A methionine, long, flexible and hydrophobic, lay in a strand of the target two places from an aspartate, putting an oily surface almost beside a negative charge. The target was a YD repeat-containing protein from Prevotellaceae, possibly a single domain of it, and the binder was a nanobody. All structures were modelled, and every gain, loss or tie in binding came from computation rather than measurement.

Target sequence: MSTIITTATIMAMYLNAAGSANSQYAYNADIENGQVNTMYVMNKSGNSLSGKLKYSYTYDAAGRLTAKTASRYNSLTGKYVPAFRLDFSYTADGYAVERCTWNSRNKSFNRPDSRTEYRHEMSNVMAVTNYEWSDAEGKMLTVDNMLVMTQTNEYLLAGQL

Starting nanobody: DVQLVESGGGVVQPGGSLRLSCVASGYAVGLLIVGWYRQAPGKEREKVAHIFFDGSTSYADSAKGRFTISRDESKNTVYLQMNSLRPEDTAAYYCRAWNPDEARIYWGQGTLVTVSS

A model of the two together, with the target as the first chain:
Amino acid sequence: MSTIITTATIMAMYLNAAGSANSQYAYNADIENGQVNTMYVMNKSGNSLSGKLKYSYTYDAAGRLTAKTASRYNSLTGKYVPAFRLDFSYTADGYAVERCTWNSRNKSFNRPDSRTEYRHEMSNVMAVTNYEWSDAEGKMLTVDNMLVMTQTNEYLLAGQL
Amino acid sequence: DVQLVESGGGVVQPGGSLRLSCVASGYAVGLLIVGWYRQAPGKEREKVAHIFFDGSTSYADSAKGRFTISRDESKNTVYLQMNSLRPEDTAAYYCRAWNPDEARIYWGQGTLVTVSS
């Protein structure tokens, strides 16, 4: 069974988060052509909202999420500054996510500094392997392994979003 | 950025109990996969317990039946209730948050647990 990330996955996560009465955060999605283009995450303070994060999403022709770019709000300038990008790739039995940090000097994203692989083991079990780049060894090294037993793999996927 | 602050460690007799707390800030704890790890002197750091988005939990064999991980979203806090403590549970205990939304792992500074008579 192949797991893919779509606009429905993204919306499920943030609609649940937005429904919490005690949430410190507000969420606002910009939707175009049935797809979430941008998600704004804002801080709540009394009756006011202030910028925190902006997520920008891209999709392939099949509607699968291919990239998520995170930008942090700079309250001094009123602008969002890129922080990192997550790149999604899909396999027959799962998907992988690579994280690239923003290099403000070069105005570009660095090489991946981490990788997470999700592999379907059984109907309700995902194997999750985390890797981090090692400069000393010149390759990704495994830093964590988990078996996740959940009724809804969408929560695990939505946390990527 | 996520910050994690542990507390609740201390010295306790065998058979005793402690509750560890991990207070998260900068991100809603319900959107993190939070775990407790421990490192005894001269040993490698090992997994103890995790709590996932949907509230489901996972435990190391050494912790099953004695330890309980739980989450209080209103306080943005994850707990580890440790019962029936044994001398081999003596270790530094660390809170770890995996933020899949950022693809980043965060660690706390740790809290010491000593089980001795």
């Amino acid at each position: 069974m192949s797991t893919i990330i779509t606009t429905a996955t993204i919306m499920a996560m943030y609609l649940n988060a937005a429904g919490s009465a005690n949430s410190q955060y507000a969420y606002n999605a910009d939707i175009e052509n049935g797809q979430v283009n941008t998600m704004y995450v804002m801080n709540k303070s009394g009756n006011s909202l202030s910028g925190k994060l902006k997520y920008s999403y891209t999709y392939d022709a099949a509607g699968r999420l291919t990239a998520k770019t995170a930008s942090r709000y700079n309250s001094l300038t009123g602008k969002y500054v890129p922080a990192f990008r997550l790149d999604f790739s899909y396999t027959a039995d799962g998907y992988a996510v690579e994280r690239c940090t923003w290099n403000s000097r070069n105005k570009s994203f660095n090489r991946p500094d981490s990788r997470t692989e999700y592999r379907h083991e059984m109907s309700n079990v995902m194997a999750v392997t985390n890797y981090e780049w090692s400069d000393a060894e010149g390759k990704m090294l495994t830093v964590d392994n988990m078996l996740v037993m959940t009724q809804t793999n969408e929560y695990l996927l939505a946390g990527q979003l | 950025d996520v910050q994690l602050v542990e507390s609740g460690g201390g010295v306790v007799q065998p058979g005793g109990s402690l509750r560890l707390s991990c207070v998260a800030s900068g991100y809603a704890v319900g959107l993190l996969i939070v775990g407790w790890y421990r490192q005894a002197p001269g040993k490698e750091r090992e997994k103890v317990a995790h709590i996932f988005f949907d509230g489901s939990t996972s435990y190391a064999d050494s912790a099953k039946g004695r330890f309980t991980i739980s989450r209080d979203e209103s306080k943005n806090t994850v707990y580890l209730q440790m019962n029936s403590l044994r001398p081999e549970d003596t270790a530094a205990y660390y809170c770890r948050a995996w933020n899949p939304d950022e693809a980043r792992i965060y660690w706390g500074q740790g809290t010491l647990v000593t089980v001795s008579s």

Residues were numbered sequentially along each chain, without an antibody numbering scheme. In the starting model, the nanobody's CDR3 loop lay against the target's strands, with CDR1, CDR2 and the framework adding contacts. Each variant was built on and compared with the reference, the best design up to that point.

The first variant changed the nanobody's leucine 31 to tyrosine in CDR1 and isoleucine 105 to lysine in CDR3, and was predicted to bind more weakly. Leu31 had rested on target Met13, while Ile105 only grazed target Glu132. The new complex could not be modelled reliably, so neither the larger ring nor the added charge could be singled out.

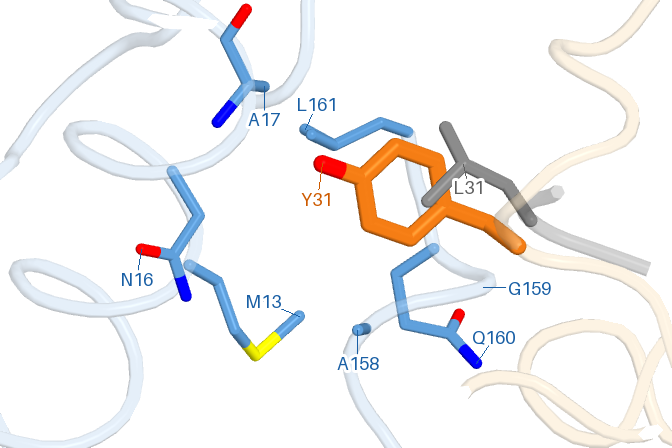
Leucine 31 to tyrosine near target Met13 and Gln160, with the old side chain gray, the new one orange and target residues blue. These views use one predicted model apiece and draw its polar contacts as dashes; the text goes by what most predictions agree on, which may be fewer bonds.

Changing tryptophan 98 to valine and aspartate 101 to valine, both in CDR3, scored below the reference. Trp98 had covered target Thr116, Asn130 and Met146, and Asp101 had formed a salt bridge with target Lys68 and a hydrogen bond with Tyr14. No dependable placement emerged, plausibly because valine offers neither a broad ring nor a charge.

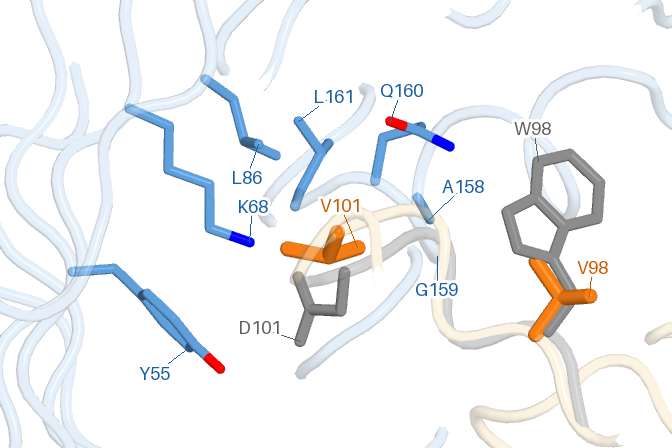
Tryptophan 98 to valine and aspartate 101 to valine, overlaid on the earlier pose near target Tyr55, Lys68 and Leu86.

With tryptophan 98 to phenylalanine and aspartate 101 to histidine, the nanobody was predicted to bind more tightly. Phe98 covered the same three target residues as tryptophan, suggesting that a smaller ring sufficed. His101 gave up the salt bridge, lying instead against target Gly159 and Gln160 and hydrogen-bonding to the Gly159 backbone. CDR1 lost three hydrogen bonds, while framework Tyr37 gained one to target Asp144. Both replacements were carried forward, their separate contributions unresolved.

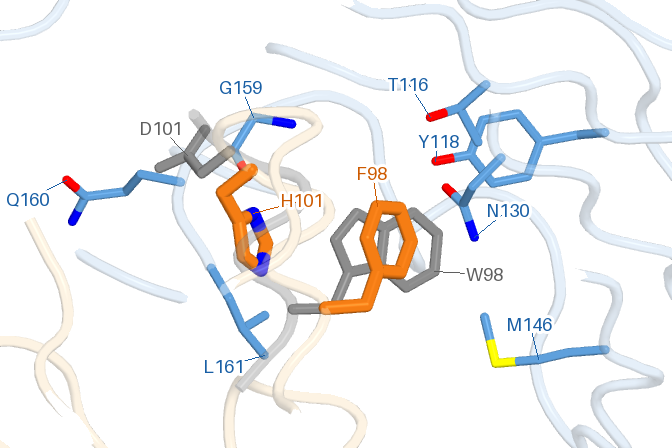
Tryptophan 98 to phenylalanine and aspartate 101 to histidine, with target Thr116, Asn130, Met146 and Gln160.

Alanine 103 to asparagine, in CDR3, scored above the reference and was kept. Alanine had made only a backbone hydrogen bond to target Ser114. Asparagine retained it and added bonds to Ser114 and Thr116, as suits an amide facing hydroxyl-bearing residues. The nanobody's Arg96 also gained a hydrogen bond to target Asn130.

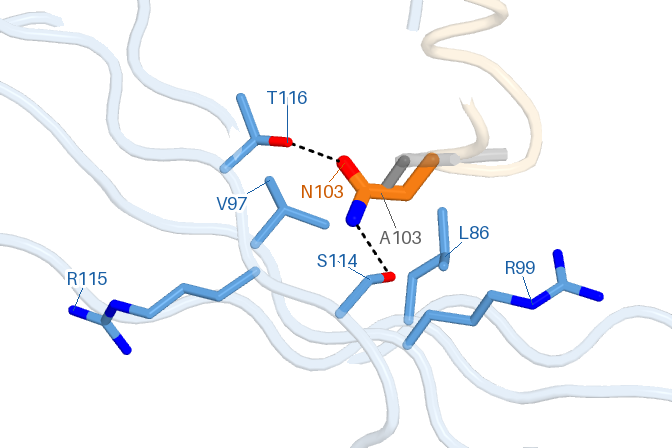
Alanine 103 to asparagine beside target Ser114 and Thr116.

Returning histidine 101 to aspartate left predicted binding about the same. Histidine's contacts with target Gln160 gave way to the earlier ones with Lys68, Tyr14 and Tyr55, and two CDR1 hydrogen bonds reappeared. The two arrangements seemed comparable, so histidine alone probably did not explain the earlier gain. The reference kept His101.

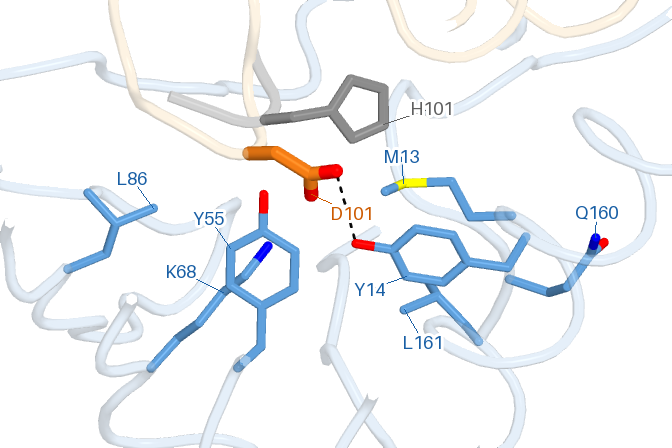
Histidine 101 to aspartate among target Tyr14, Tyr55, Lys68 and Gln160.

A variant combining arginine 96 to glycine with isoleucine 105 to valine, at the two ends of CDR3, was predicted to bind far worse. Arg96 had formed a salt bridge with target Asp144 and a hydrogen bond with Asn130, which Ile105 also leaned on. The model found no convincing complex. Removing arginine's charge and reach was the likelier cause, though it was not tested alone.

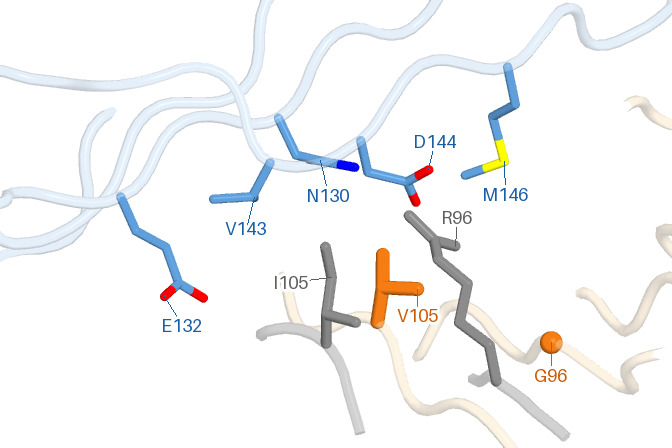
Arginine 96 to glycine and isoleucine 105 to valine, near target Asn130 and Asp144.

Proline 100 to histidine together with arginine 104 to serine, also in CDR3, scored far below the reference, and the binding position became uncertain. Pro100 had only brushed target Leu86 and Tyr118, and Arg104 had lain against target Arg99 despite their like charges. These contacts explained little, although proline's rigidity may have helped shape the loop.

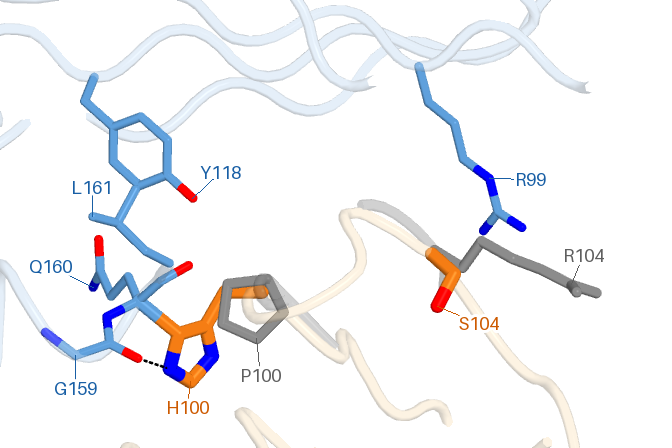
Proline 100 to histidine and arginine 104 to serine, with target Arg99 and Tyr118.

In CDR2, phenylalanine 53 to serine and aspartate 54 to asparagine were together predicted to bind better, and both entered the reference. Ser53 kept just a trace of the ring's contact with target Leu156, while Asn54 lightly met target Met149 and Thr150, where aspartate had held no lasting contact. Neighbouring Phe52 newly reached target Met146, so the loop may have settled more favorably.

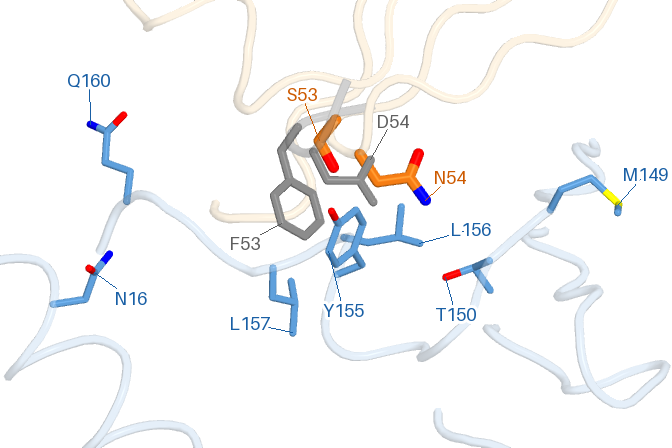
Phenylalanine 53 to serine and aspartate 54 to asparagine, near target Met149, Thr150 and Leu156.

Pairing alanine 28 to threonine in CDR1 with histidine 101 to aspartate gave a design predicted to bind more weakly. Thr28 merely skimmed target Gln160, where alanine had no consistent partner. Asp101 regained the salt bridge to target Lys68 but lost histidine's contact with Leu157. Since aspartate had earlier been neutral, either threonine or the altered CDR2 background may have mattered.

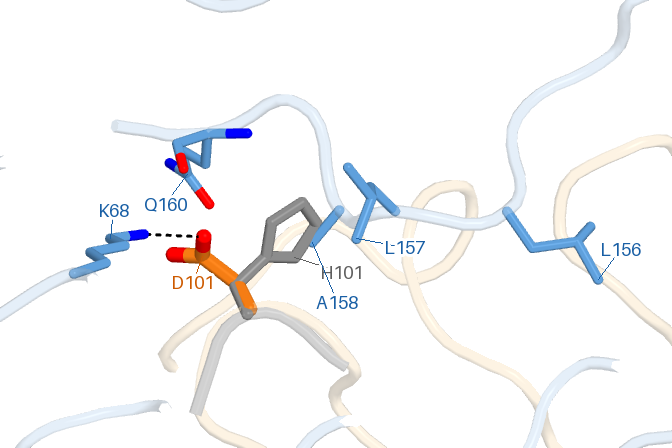
Histidine 101 to aspartate, with target Lys68, Leu157 and Gln160.

Phenylalanine 52 to tyrosine, in CDR2, scored below the reference. Both rings lay against target Met146 and Val148, so no lost contact accounted for the result. The added hydroxyl may have been costly to place on a hydrophobic patch without a hydrogen-bonding partner.

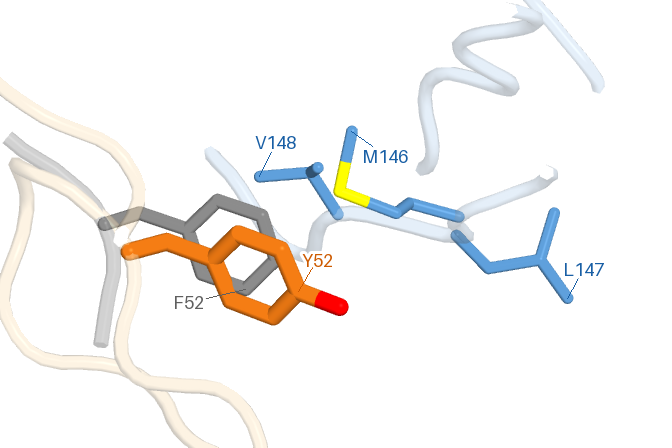
Phenylalanine 52 to tyrosine against target Met146, Leu147 and Val148.

Two CDR1 replacements, leucine 31 to glycine and isoleucine 33 to phenylalanine, were predicted to bind more tightly and were adopted. Glycine shed most of leucine's contact with target Gly159 and Gln160. Ile33 had reached only target Met146, whereas Phe33 spanned Val128, Met146 and Leu156, a hydrophobic cluster suited to a broad ring. The nanobody's Asn54 also gained a hydrogen bond to the target's Met149 backbone, and Phe98 regained contact with Asn130.

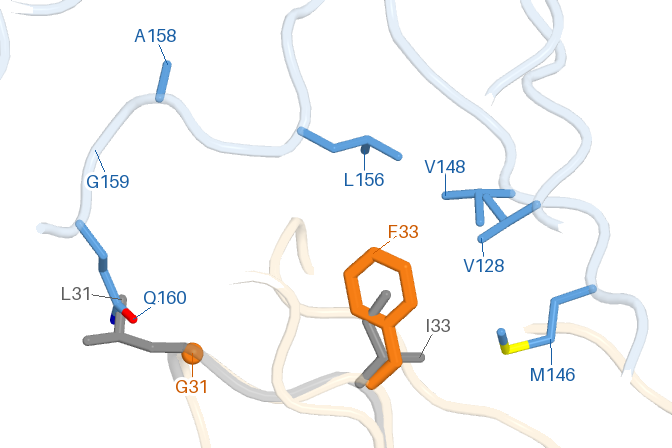
Leucine 31 to glycine and isoleucine 33 to phenylalanine, with target Val128, Met146, Leu156 and Gln160.

Glycine 30 to serine with phenylalanine 33 to isoleucine, again in CDR1, was predicted to bind worse. Ser30, like glycine, scarcely met the target, but Ile33 kept only Leu156 of the ring's three partners. The nanobody's Phe98 and His101 each lost a contact too. This supported a role for the ring, although serine could have contributed to the decline.

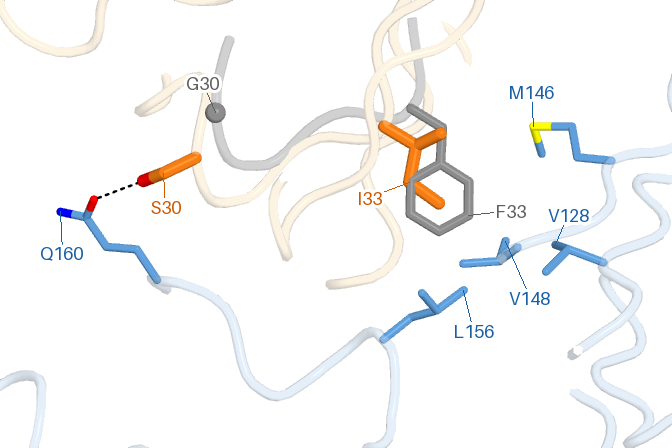
Glycine 30 to serine and phenylalanine 33 to isoleucine, near target Val128, Met146, Leu156 and Gln160.

On its own, phenylalanine 98 to leucine scored far below the reference. The ring had rested on target Thr116 and Asn130, and without it no reliable complex was obtained. Leucine is also hydrophobic, so the site appeared to need a flat aromatic face as well.

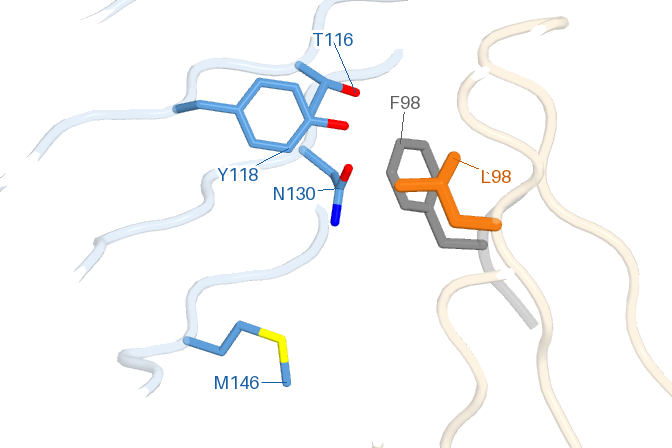
Phenylalanine 98 to leucine among target Thr116, Tyr118, Asn130 and Met146.

Serine 58 to glycine in CDR2, combined with arginine 104 to lysine in CDR3, was predicted to bind far more weakly. Glycine lost a faint contact with target Leu147, Lys104 sat against target Arg99 much as arginine had, and the nanobody's Tyr37 no longer pressed on Asp144. These small shifts did not explain so large a drop. Arginine's flat guanidinium group can stack on another arginine in a way lysine cannot, but added flexibility at position 58 was also a possible cause.

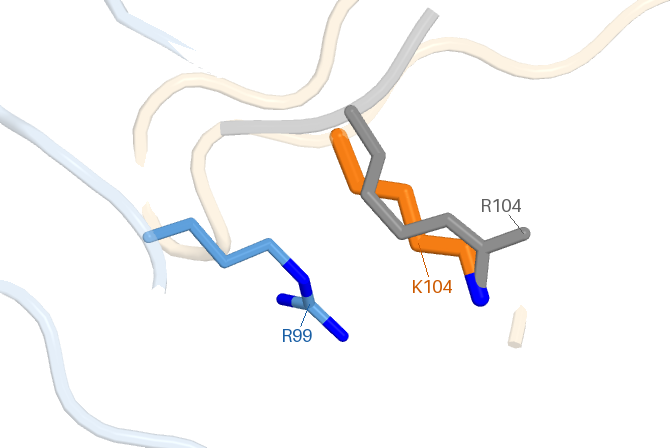
Arginine 104 to lysine beside target Arg99.

Phenylalanine 98 to asparagine was predicted to bind far worse, with no trustworthy placement on the target. An amide could in principle hydrogen-bond to the ring's former partners, target Thr116 and Asn130, but it covers much less surface. As with valine and leucine, the missing ring was the likely problem.

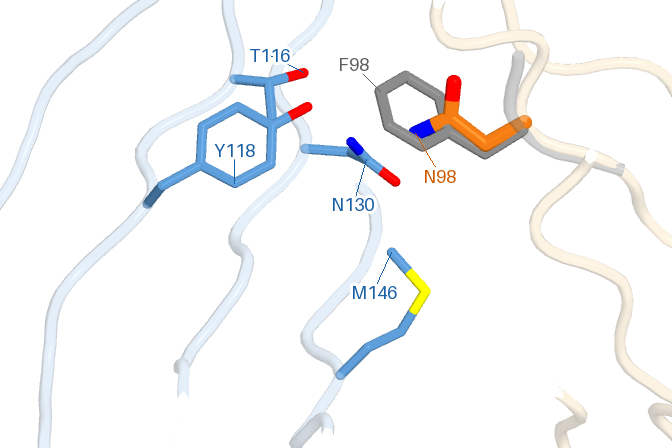
Phenylalanine 98 to asparagine, overlaid on the earlier pose near target Thr116 and Asn130.

Reverting asparagine 103 to alanine scored level with the reference, which stayed unchanged. The backbone hydrogen bond to target Ser114 survived, while the additional bonds to Ser114 and Thr116 and a contact with Val97 disappeared. Asparagine's earlier benefit therefore seemed to depend on the surrounding design.

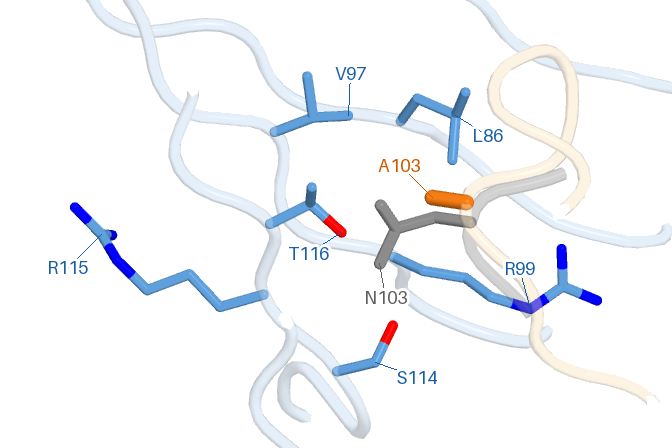
Asparagine 103 to alanine beside target Val97, Ser114 and Thr116.

The best design overall carried Gly31, Phe33, Ser53, Asn54, Phe98, His101 and Asn103. It was predicted to bind far more tightly than the starting nanobody, and its interface was modelled with confidence.

Final nanobody: DVQLVESGGGVVQPGGSLRLSCVASGYAVGGLFVGWYRQAPGKEREKVAHIFSNGSTSYADSAKGRFTISRDESKNTVYLQMNSLRPEDTAAYYCRAFNPHENRIYWGQGTLVTVSS

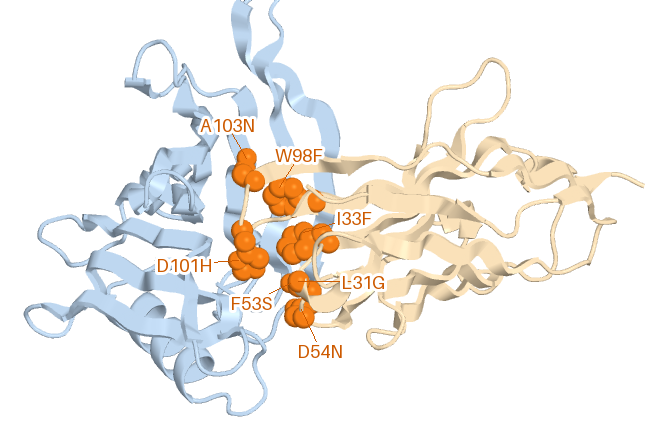
The whole final complex, with the target pale blue, the nanobody pale orange and the side chains that differed from the start as orange spheres.

The predictions favored a binder that covered the target's strands with aromatic rings: Phe98 over Thr116 and Asn130, Phe33 across Val128, Met146 and Leu156, and Phe52 on Met146 through Val148. Beside these, target Asp144 took positive charges from the nanobody's Arg96 and Lys47 and a hydrogen bond from Tyr37. Hydrogen bonds involving backbone atoms tied CDR3 to target Arg99 and Ser114, and CDR2 to Met149.

Position 101 accepted histidine or, in one background, aspartate, and position 103 ultimately accepted asparagine or alanine. The predictions argued most directly against a non-aromatic residue at 98 and a hydroxyl on the ring at 52. They also favored keeping Phe33, Arg96, Pro100, Arg104 and Ser58, although that evidence came only from paired replacements.